Substitutions in a minibinder against the CARD domain of mouse NOD1

The surface covered by the binder lay on the CARD domain of mouse nucleotide-binding oligomerization domain-containing protein 1 (NOD1). It was a mostly helical face, assembled from segments near both ends of the domain, on which leucines and aromatic residues were mixed with polar and charged ones. All structures and outcomes described here are computed predictions, unverified by measurement.

Target sequence: GCHSHIKLLKINREHLVTNIRNTQCLVDNLLENGYFSAEDAEIVCACPTKPDKVRKILDLVQSKGEEVSEFFLYVLQQLEDAYVDLRLWLSEI

Starting minibinder, 73 residues: MSRREEVYRAAIRVIEAQGIELSEEDKRLLRSDSVLDFLEEAPGPKSMMLLMIRFAGGDPERLREILREIAAQ

The predicted pose of the binder on its target:
Amino acid sequence: GCHSHIKLLKINREHLVTNIRNTQCLVDNLLENGYFSAEDAEIVCACPTKPDKVRKILDLVQSKGEEVSEFFLYVLQQLEDAYVDLRLWLSEI
Amino acid sequence: MSRREEVYRAAIRVIEAQGIELSEEDKRLLRSDSVLDFLEEAPGPKSMMLLMIRFAGGDPERLREILREIAAQ
Repeated sequence: GCHSHIKLLKINREHLVTNIRNTQCLVDNLLENGYFSAEDAEIVCACPTKPDKVRKILDLVQSKGEEVSEFFLYVLQQLEDAYVDLRLWLSEI
Repeated sequence: MSRREEVYRAAIRVIEAQGIELSEEDKRLLRSDSVLDFLEEAPGPKSMMLLMIRFAGGDPERLREILREIAAQ
């Protein structure tokens, strides 16, 4: 569906703010693939806390559209260091 | 077997492999057009289902909430 990836990011905003551990890897991937400009990276860097950095990343990603949102979700699946290891959590329950 | 049934079964296999039990009502929710359309998008139904479970933090109740919000489209 139209905007499905944007919607998934919006639904899970608070979970992402809580569970993203490394914002620099995300910003680097977005820069490297042309989805963030240097100005975007500076805006995130200027945020005073990790939760604020995550919120800014999510706002920027969503505003850039469905393709960028899809890529962001793909990167979250690939980068264990940037996000809580779901496999380890599920092995505890 | 139809493409939509393949998508559904792929999602069910992922959920069950993670040790999550679904009620019959939860399975009906998973079969909704909006949820199946979402699961068919890149990178595909297995990866999308794992991503949703990851967003849920592995919590079955939170996973149901995510599915309900997608289905409400």

The starting design could not be placed on the target with confidence. Each mutant was made from, and compared with, the best design up to that point, called the working design. Substitutions always refer to the binder, and target residues are identified as such.

(1) After S34->N, P43->E, S47->E and M49->L, the binder was predicted to bind about as before. The substitutions added an amide to helix 3, acids to the following loop and helix 4, and a leucine to helix 4. No reliable pose emerged, and the starting sequence remained the working design.

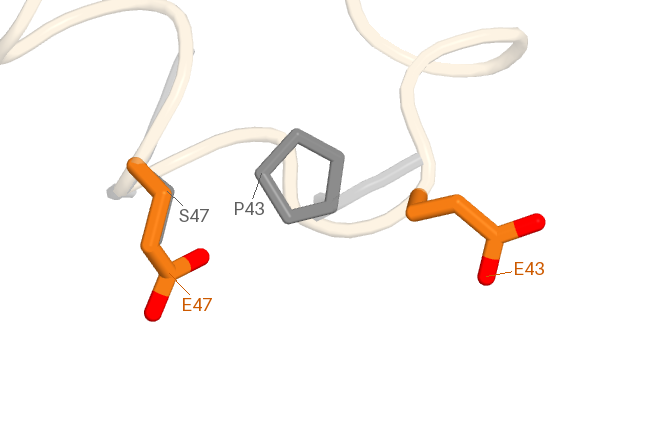
P43->E and S47->E, with the old binder laid onto the new pose, old side chains in gray and new ones in orange; target residues, blue elsewhere, are too distant to be drawn. Only one of the repeated predictions is pictured each time, with dashes for its possible hydrogen bonds; the discussion ignores those that don't recur across predictions.

(2) In the M48->Q, I66->D mutant, the modelled bond with the target was weaker than in the working design. Hydrophobic residues in helices 4 and 5 became polar or charged, but neither design had a dependable pose, so contacts could not explain the loss. The mutant was discarded.

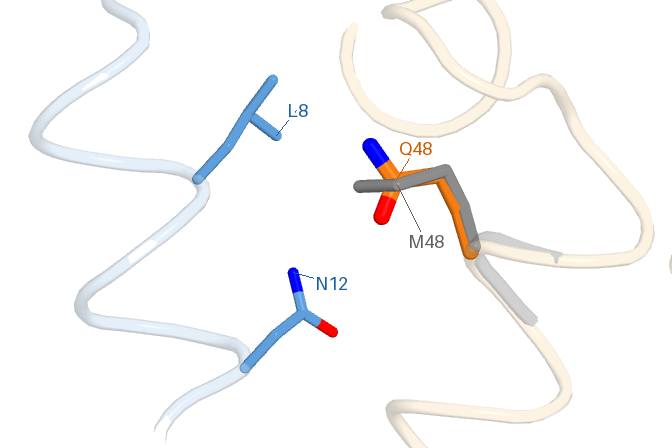
M48->Q near target L8 and N12, with the old binder laid onto the new pose.

(3) The predicted affinity of the E41->D, F55->L mutant came out far ahead of the working design, and a defined pose appeared. D41, in a loop, packed against target S4 and hydrogen-bonded to it, while L55 in helix 4 settled among target L8, N12 and L73. The smaller leucine may have fitted this partly hydrophobic site more readily, although the two substitutions were not tested separately. Both were carried forward.

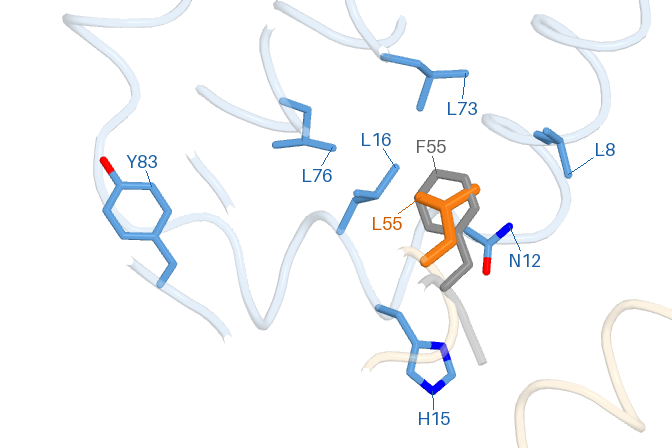
F55->L among target L8, N12, H15, L16, L73, L76 and Y83.

(4) After Q18->N and R62->T, the binder was expected to bind much as before. In helix 5, threonine gave up the arginine's hydrogen bonds to target N12 and H15. The pose shifted, bringing N18 of helix 1, along with L50 and R54, against target L90, which may have offset the loss. Neither substitution was kept.

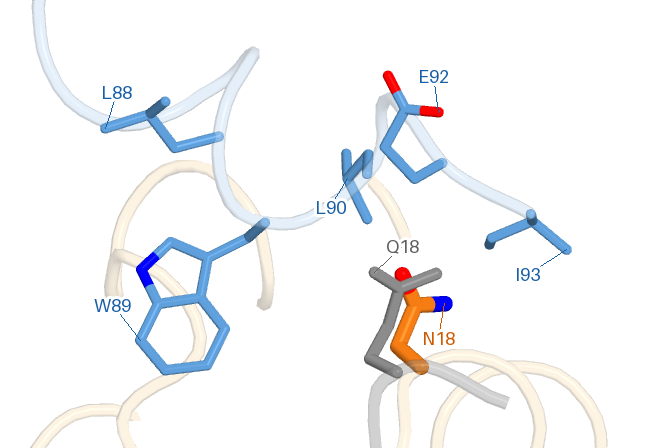
Q18->N beside target L88, W89, L90, E92 and I93.

(5) In the S47->Q, L51->F mutant, the computed bond with the target was far stronger than in the working design. Both positions lay in helix 4. Serine had made no lasting contact, whereas the longer glutamine reached target Y74 and hydrogen-bonded to target Q77. Phenylalanine kept the leucine's contacts with target L73 and Q77 and exchanged target L8 for Y74, a plausible partner for an aromatic ring. The backbone of binder A42 also gained a hydrogen bond to target H5. This mutant became the working design.

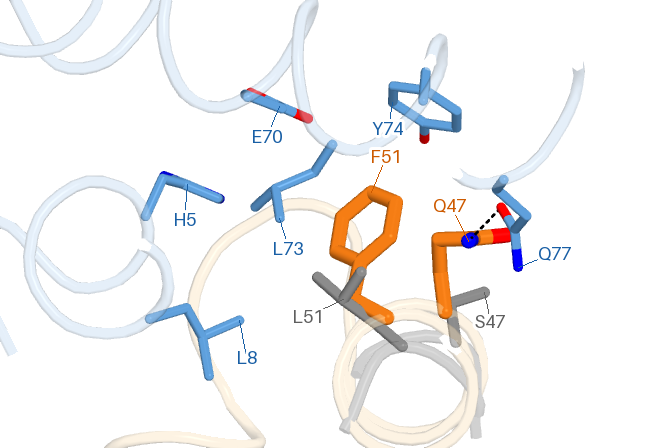
L51->F and S47->Q with target H5, L8, E70, L73, Y74 and Q77.

(6) The predicted affinity of the L50->K, F51->L, R54->G, Q73->N mutant came out about even with the working design. Leucine at 51 touched target L8 in place of Y74. Glycine removed the arginine's broad packing around target L76 and Q77 but made a backbone hydrogen bond to target Y83, while K50 and the terminal N73 only grazed the target. In the shifted pose, new contacts such as I66 with target I11 perhaps balanced the losses. The working design was retained.

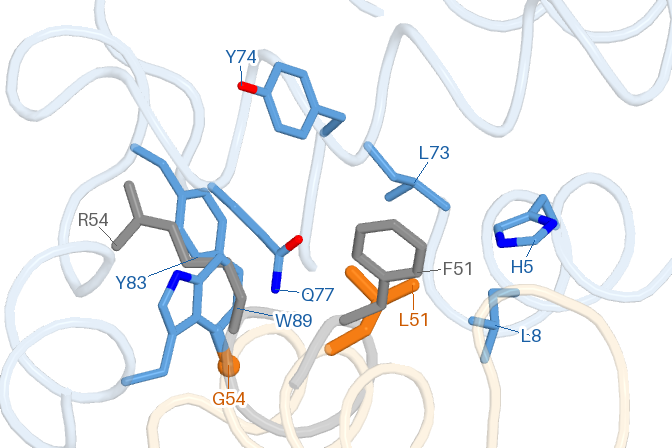
F51->L and R54->G with target L8, L73, Y74, Q77, Y83 and W89.

(7) After D41->Y, P43->V, Q47->H and L55->H, the binder was predicted to bind far more loosely. It no longer had a reliable pose. The side chains that had hydrogen-bonded to target S4 and Q77 were gone, and a polar ring replaced the leucine that had lain against target L8, L16 and L73. Any of these changes could have contributed, and all four substitutions were dropped.

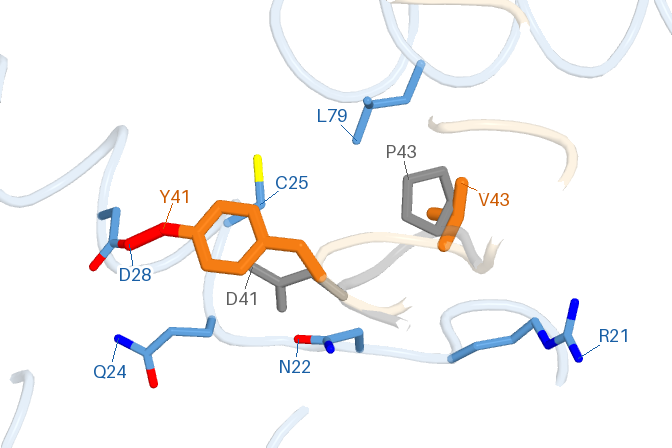
D41->Y and P43->V near target R21, N22, Q24, C25, D28 and L79, with the old binder laid onto the new pose.

(8) In the Q18->N, F51->L, R54->G, Q73->N mutant, the modelled bond was weaker than in the working design. N18 met target W89 and N73 stayed against target K7, but glycine again removed the arginine's packing. Positions 51 and 47 both lost their hold on target Y74 and Q77, a possible cause of the decline. The mutant, which differed from mutant 6 in having Q18->N instead of L50->K, was set aside.

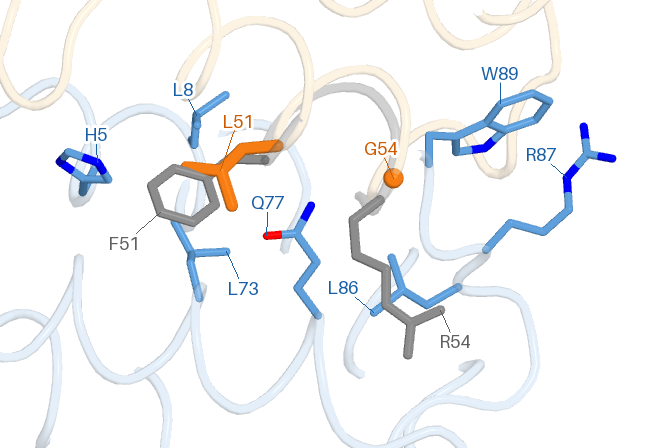
R54->G and F51->L with target L8, L73, Q77, L86, R87 and W89.

(9) The computed affinity of the L50->K, R54->G, E69->Q, Q73->N mutant came out slightly ahead of the working design. Leucine at 50, in helix 4, had only brushed target Q77, whereas lysine formed a salt bridge with target E92. Q69 in helix 5 rested on target I11 as the glutamate had, and G54 and N73 made only marginal contact. The new charge pair may have outweighed the lost arginine packing, though its effect was not isolated. All four substitutions entered the working design.

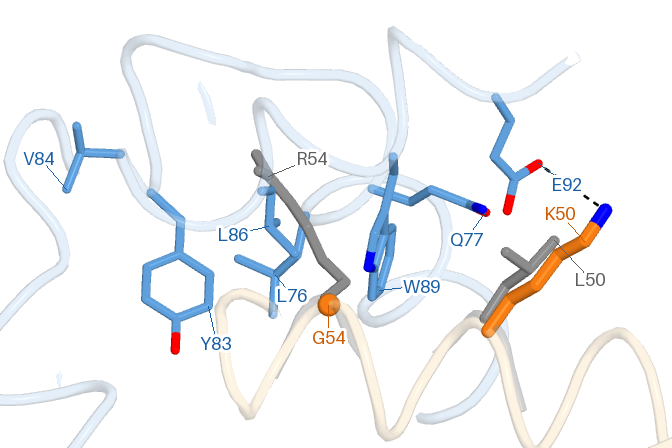
R54->G and L50->K with target L76, Q77, Y83, L86, W89 and E92.

(10) After Q47->R and K50->L, the binder was expected to bind slightly more loosely. Arginine preserved the hydrogen bond to target Q77 but not the packing on target Y74, and leucine traded the salt bridge with target E92 for contact with target W89. These replacements seemed to make up for most of what was lost, but they were not adopted.

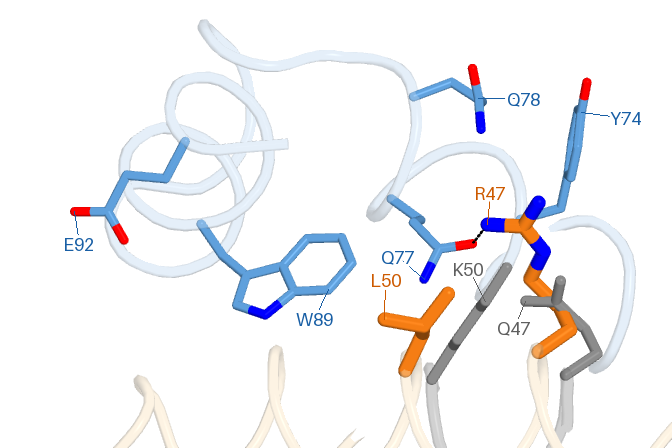
Q47->R and K50->L with target Y74, Q77, Q78, W89 and E92.

(11) In the E21->R, D41->E, K50->L, L55->M mutant, the predicted bond was about as strong as in the working design. Loop position 21 made no stable contact in either form. E41 lost the hydrogen bond to target S4, and L50 lost the salt bridge. Methionine, flexible and hydrophobic, took over most of the leucine's site, touching target Y83 instead of L73. New packing by P43, M48 and F51 around target S4 and H5 may have compensated for the missing polar contacts. The working design was unchanged.

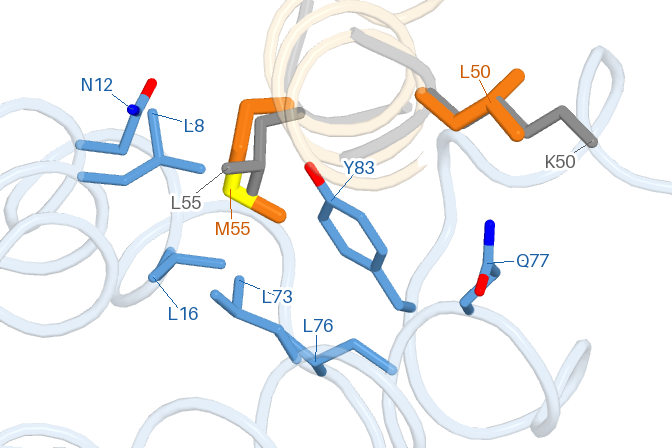
L55->M and K50->L with target L8, N12, L16, L73, Q77 and Y83.

(12) The modelled affinity of the F51->Y, L55->F mutant came out roughly even with the working design. Tyrosine lay against target L8, L73 and Q77, leaving target Y74 and W89, while F55 added packing on target H15 and L76. The site around position 55 could thus apparently accept a ring, at least alongside Y51, but the wider contact brought no net gain. The pair was not kept.

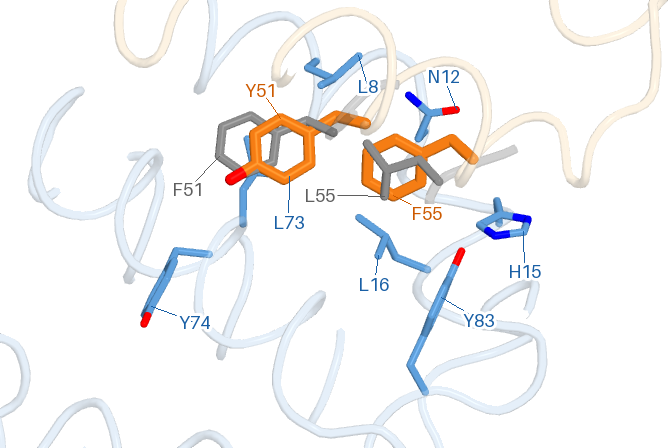
L55->F and F51->Y among target L8, N12, H15, L16, L73, Y74 and Y83.

(13) After F51->L and G57->K, the binder was predicted to bind far more loosely. The loop glycine had hardly touched the target, and lysine there gained a salt bridge with target E80. However, position 51 lost target Y74 and W89, Q47 lost target Y74 and Q77, and A42 lost its hydrogen bond to target H5. These losses probably mattered more than the added charge pair, although removing the glycine may also have strained the loop. The mutant was rejected.

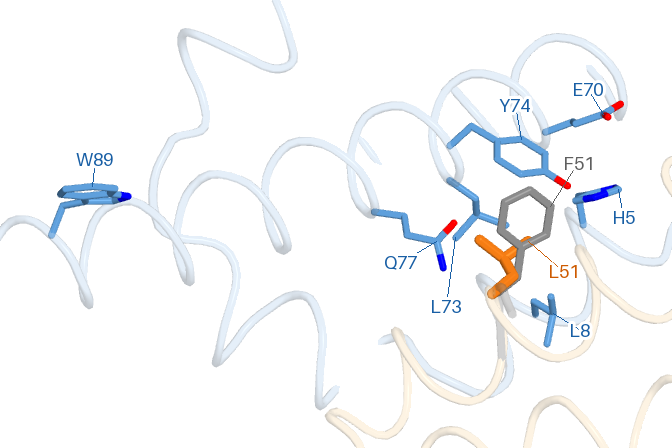
F51->L with target H5, L8, E70, L73, Y74, Q77 and W89.

(14) In the D41->S, R62->T mutant, the computed bond was weaker than in the working design. Serine hydrogen-bonded to target H5 rather than S4, threonine lost the arginine's contacts with target N12 and H15, and the pose shifted. Because R62->T had been tolerated in mutant 4, D41->S was the likelier cause, but the backgrounds differed. Neither was carried forward.

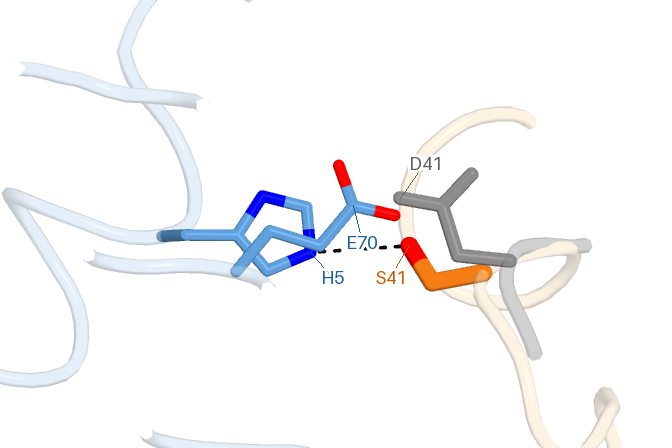
D41->S near target H5 and E70, with the old binder laid onto the new pose.

(15) The predicted affinity of the Q47->R, L55->F mutant came out far behind the working design. R47 still engaged target Y74 and Q77, and F55 kept the leucine's packing partners while losing the backbone hydrogen bond to target H15. In helix 5, R62 and I66 lost packing on target H15 and N12, respectively. These modest changes did not explain so large a fall, and the mutant was discarded.

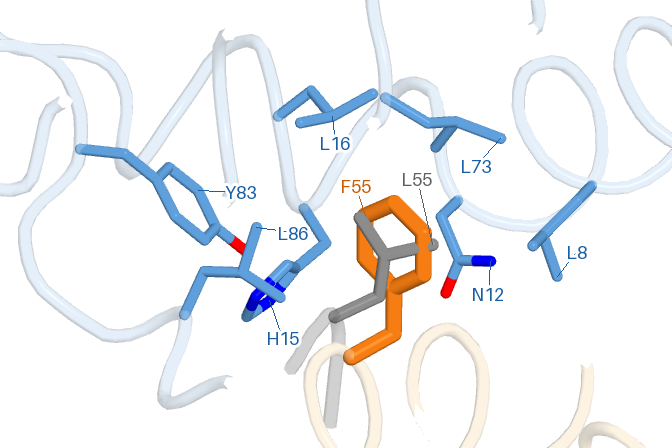
L55->F among target L8, N12, H15, L16, L73, Y83 and L86.

(16) After M48->S and L55->F, the binder was expected to bind far more loosely. Methionine had packed against target H5, and the mutant could not be placed with confidence. Taken with mutants 12 and 15, this suggested that tolerance of F55 depended on its neighbours in helix 4, though the loss of methionine could have been costly in itself. The working design stood.

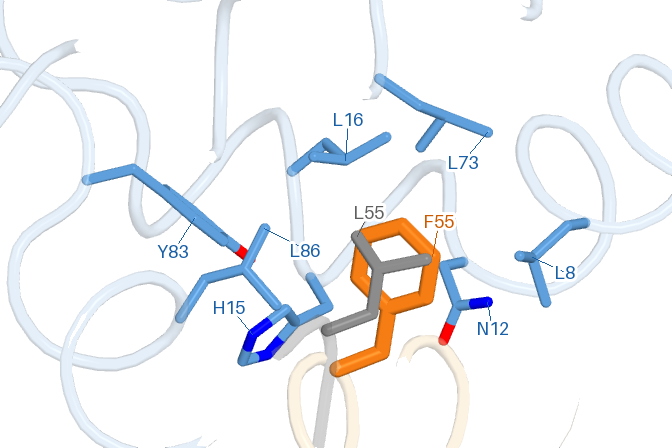
L55->F shown with target L8, N12, H15, L16, L73, Y83 and L86.

(17) In the A42->T, G58->F, R62->S, Q69->I mutant, the modelled bond was about as strong as in the working design. T42 kept the hydrogen bond to target H5, which was made by the backbone, and I69 still lay on target I11. Serine gave up target N12 and H15, perhaps offset by F58 packing from its loop onto target L88. None of the four was adopted.

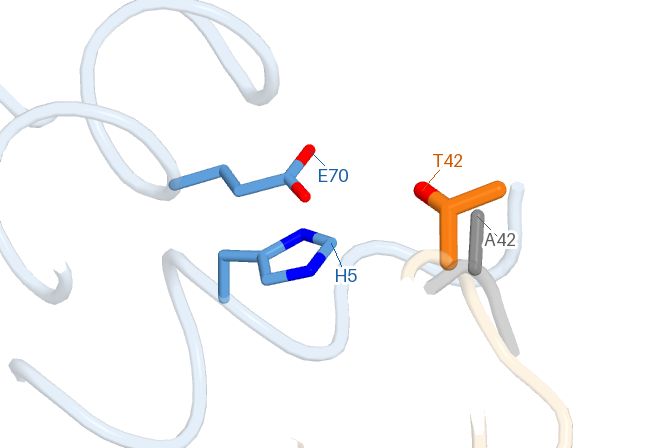
A42->T beside target H5 and E70.

(18) The computed affinity of the F51->L, Q69->A mutant came out behind the working design. Alanine still touched target I11, but leucine lost target Y74 and W89. As in mutants 8 and 13, the contacts of binder Q47 and A42 disappeared too, suggesting that the ring at 51 helped to hold these residues against the target. The mutant was dropped.

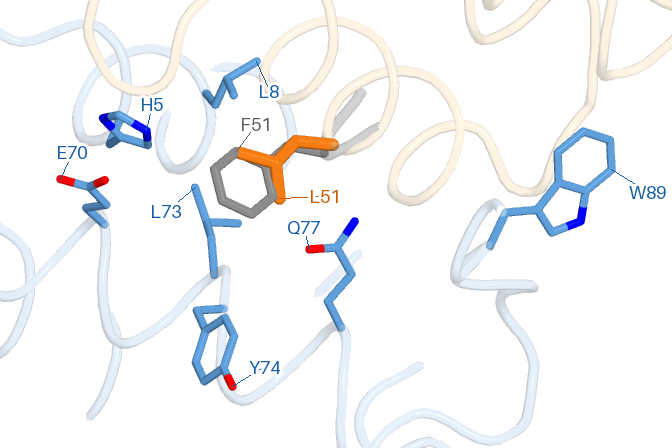
F51->L among target H5, L8, E70, L73, Y74, Q77 and W89.

(19) After P43->Y and I66->L, the binder was predicted to bind about as before. Tyrosine packed against target E70, which the loop proline had only skimmed, and position 66 moved from target I11 and N12 to L8. In the shifted pose, D41 and A42 lost their hydrogen bonds, while new ones from the binder backbone to target G1 and S4 may have stood in for them. The substitutions were not kept.

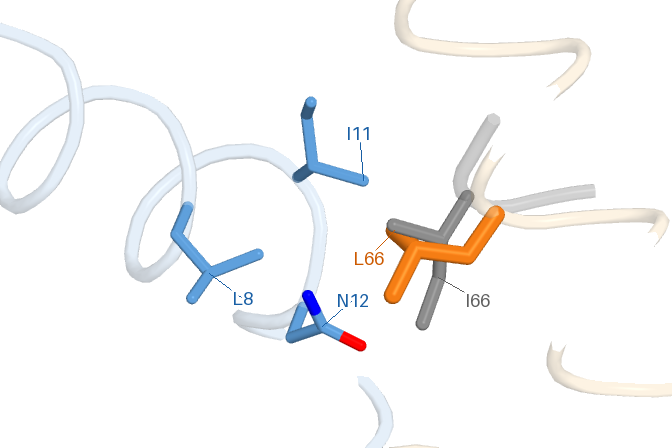
I66->L beside target L8, I11 and N12.

The best design overall was mutant 9, which was predicted to bind far more tightly than the starting design, through a confidently modelled interface. It carried E41->D and F55->L from mutant 3, S47->Q and L51->F from mutant 5, and its own L50->K, R54->G, E69->Q and Q73->N.

Final sequence: MSRREEVYRAAIRVIEAQGIELSEEDKRLLRSDSVLDFLEDAPGPKQMMKFMIGLAGGDPERLREILRQIAAN

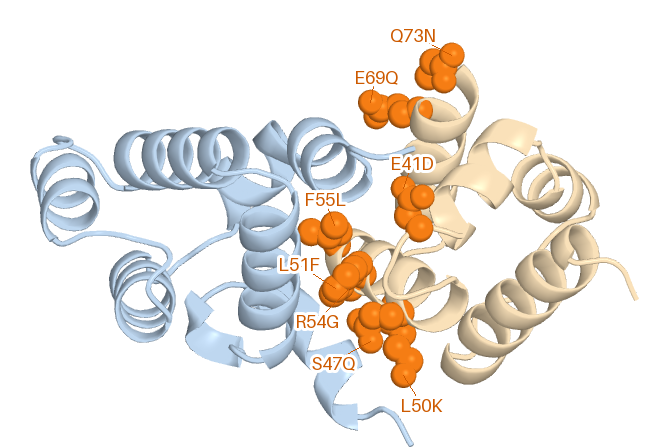
The final complex, with the target in pale blue, the binder in pale orange and the side chains that differ from the start as orange spheres.

The predictions favoured an interface centred on binder helix 4. Position 55 was best served by an aliphatic side chain against target L8, L16 and L73, with leucine the usual occupant and methionine tolerated in one combination. Position 51 favoured an aromatic ring on target L73 and Y74, accompanied by glutamine at 47 to hydrogen-bond with target Q77. Lysine at 50, opposite target E92, appeared to offer at most a small benefit. Around this core, hydrophobic F38, M48, M52 and I66 covered the target's first helix, and D41 and the backbone of A42 hydrogen-bonded to target S4 and H5, although other contacts could apparently replace those bonds. Positions 54, 62 and 69 were more permissive.

The predictions argued against leucine at 51, which accompanied a loss in three of the four mutants that restored it, and against phenylalanine at 55, which held level only alongside Y51. Polar replacements at 48, 55 and 66, and serine or tyrosine at 41, also occurred in poorer mutants, though never alone. A new salt bridge at the edge of the site did not rescue a mutant that had lost its hold on target Y74, so the modelling favoured securing the central packing before adding charge pairs around it.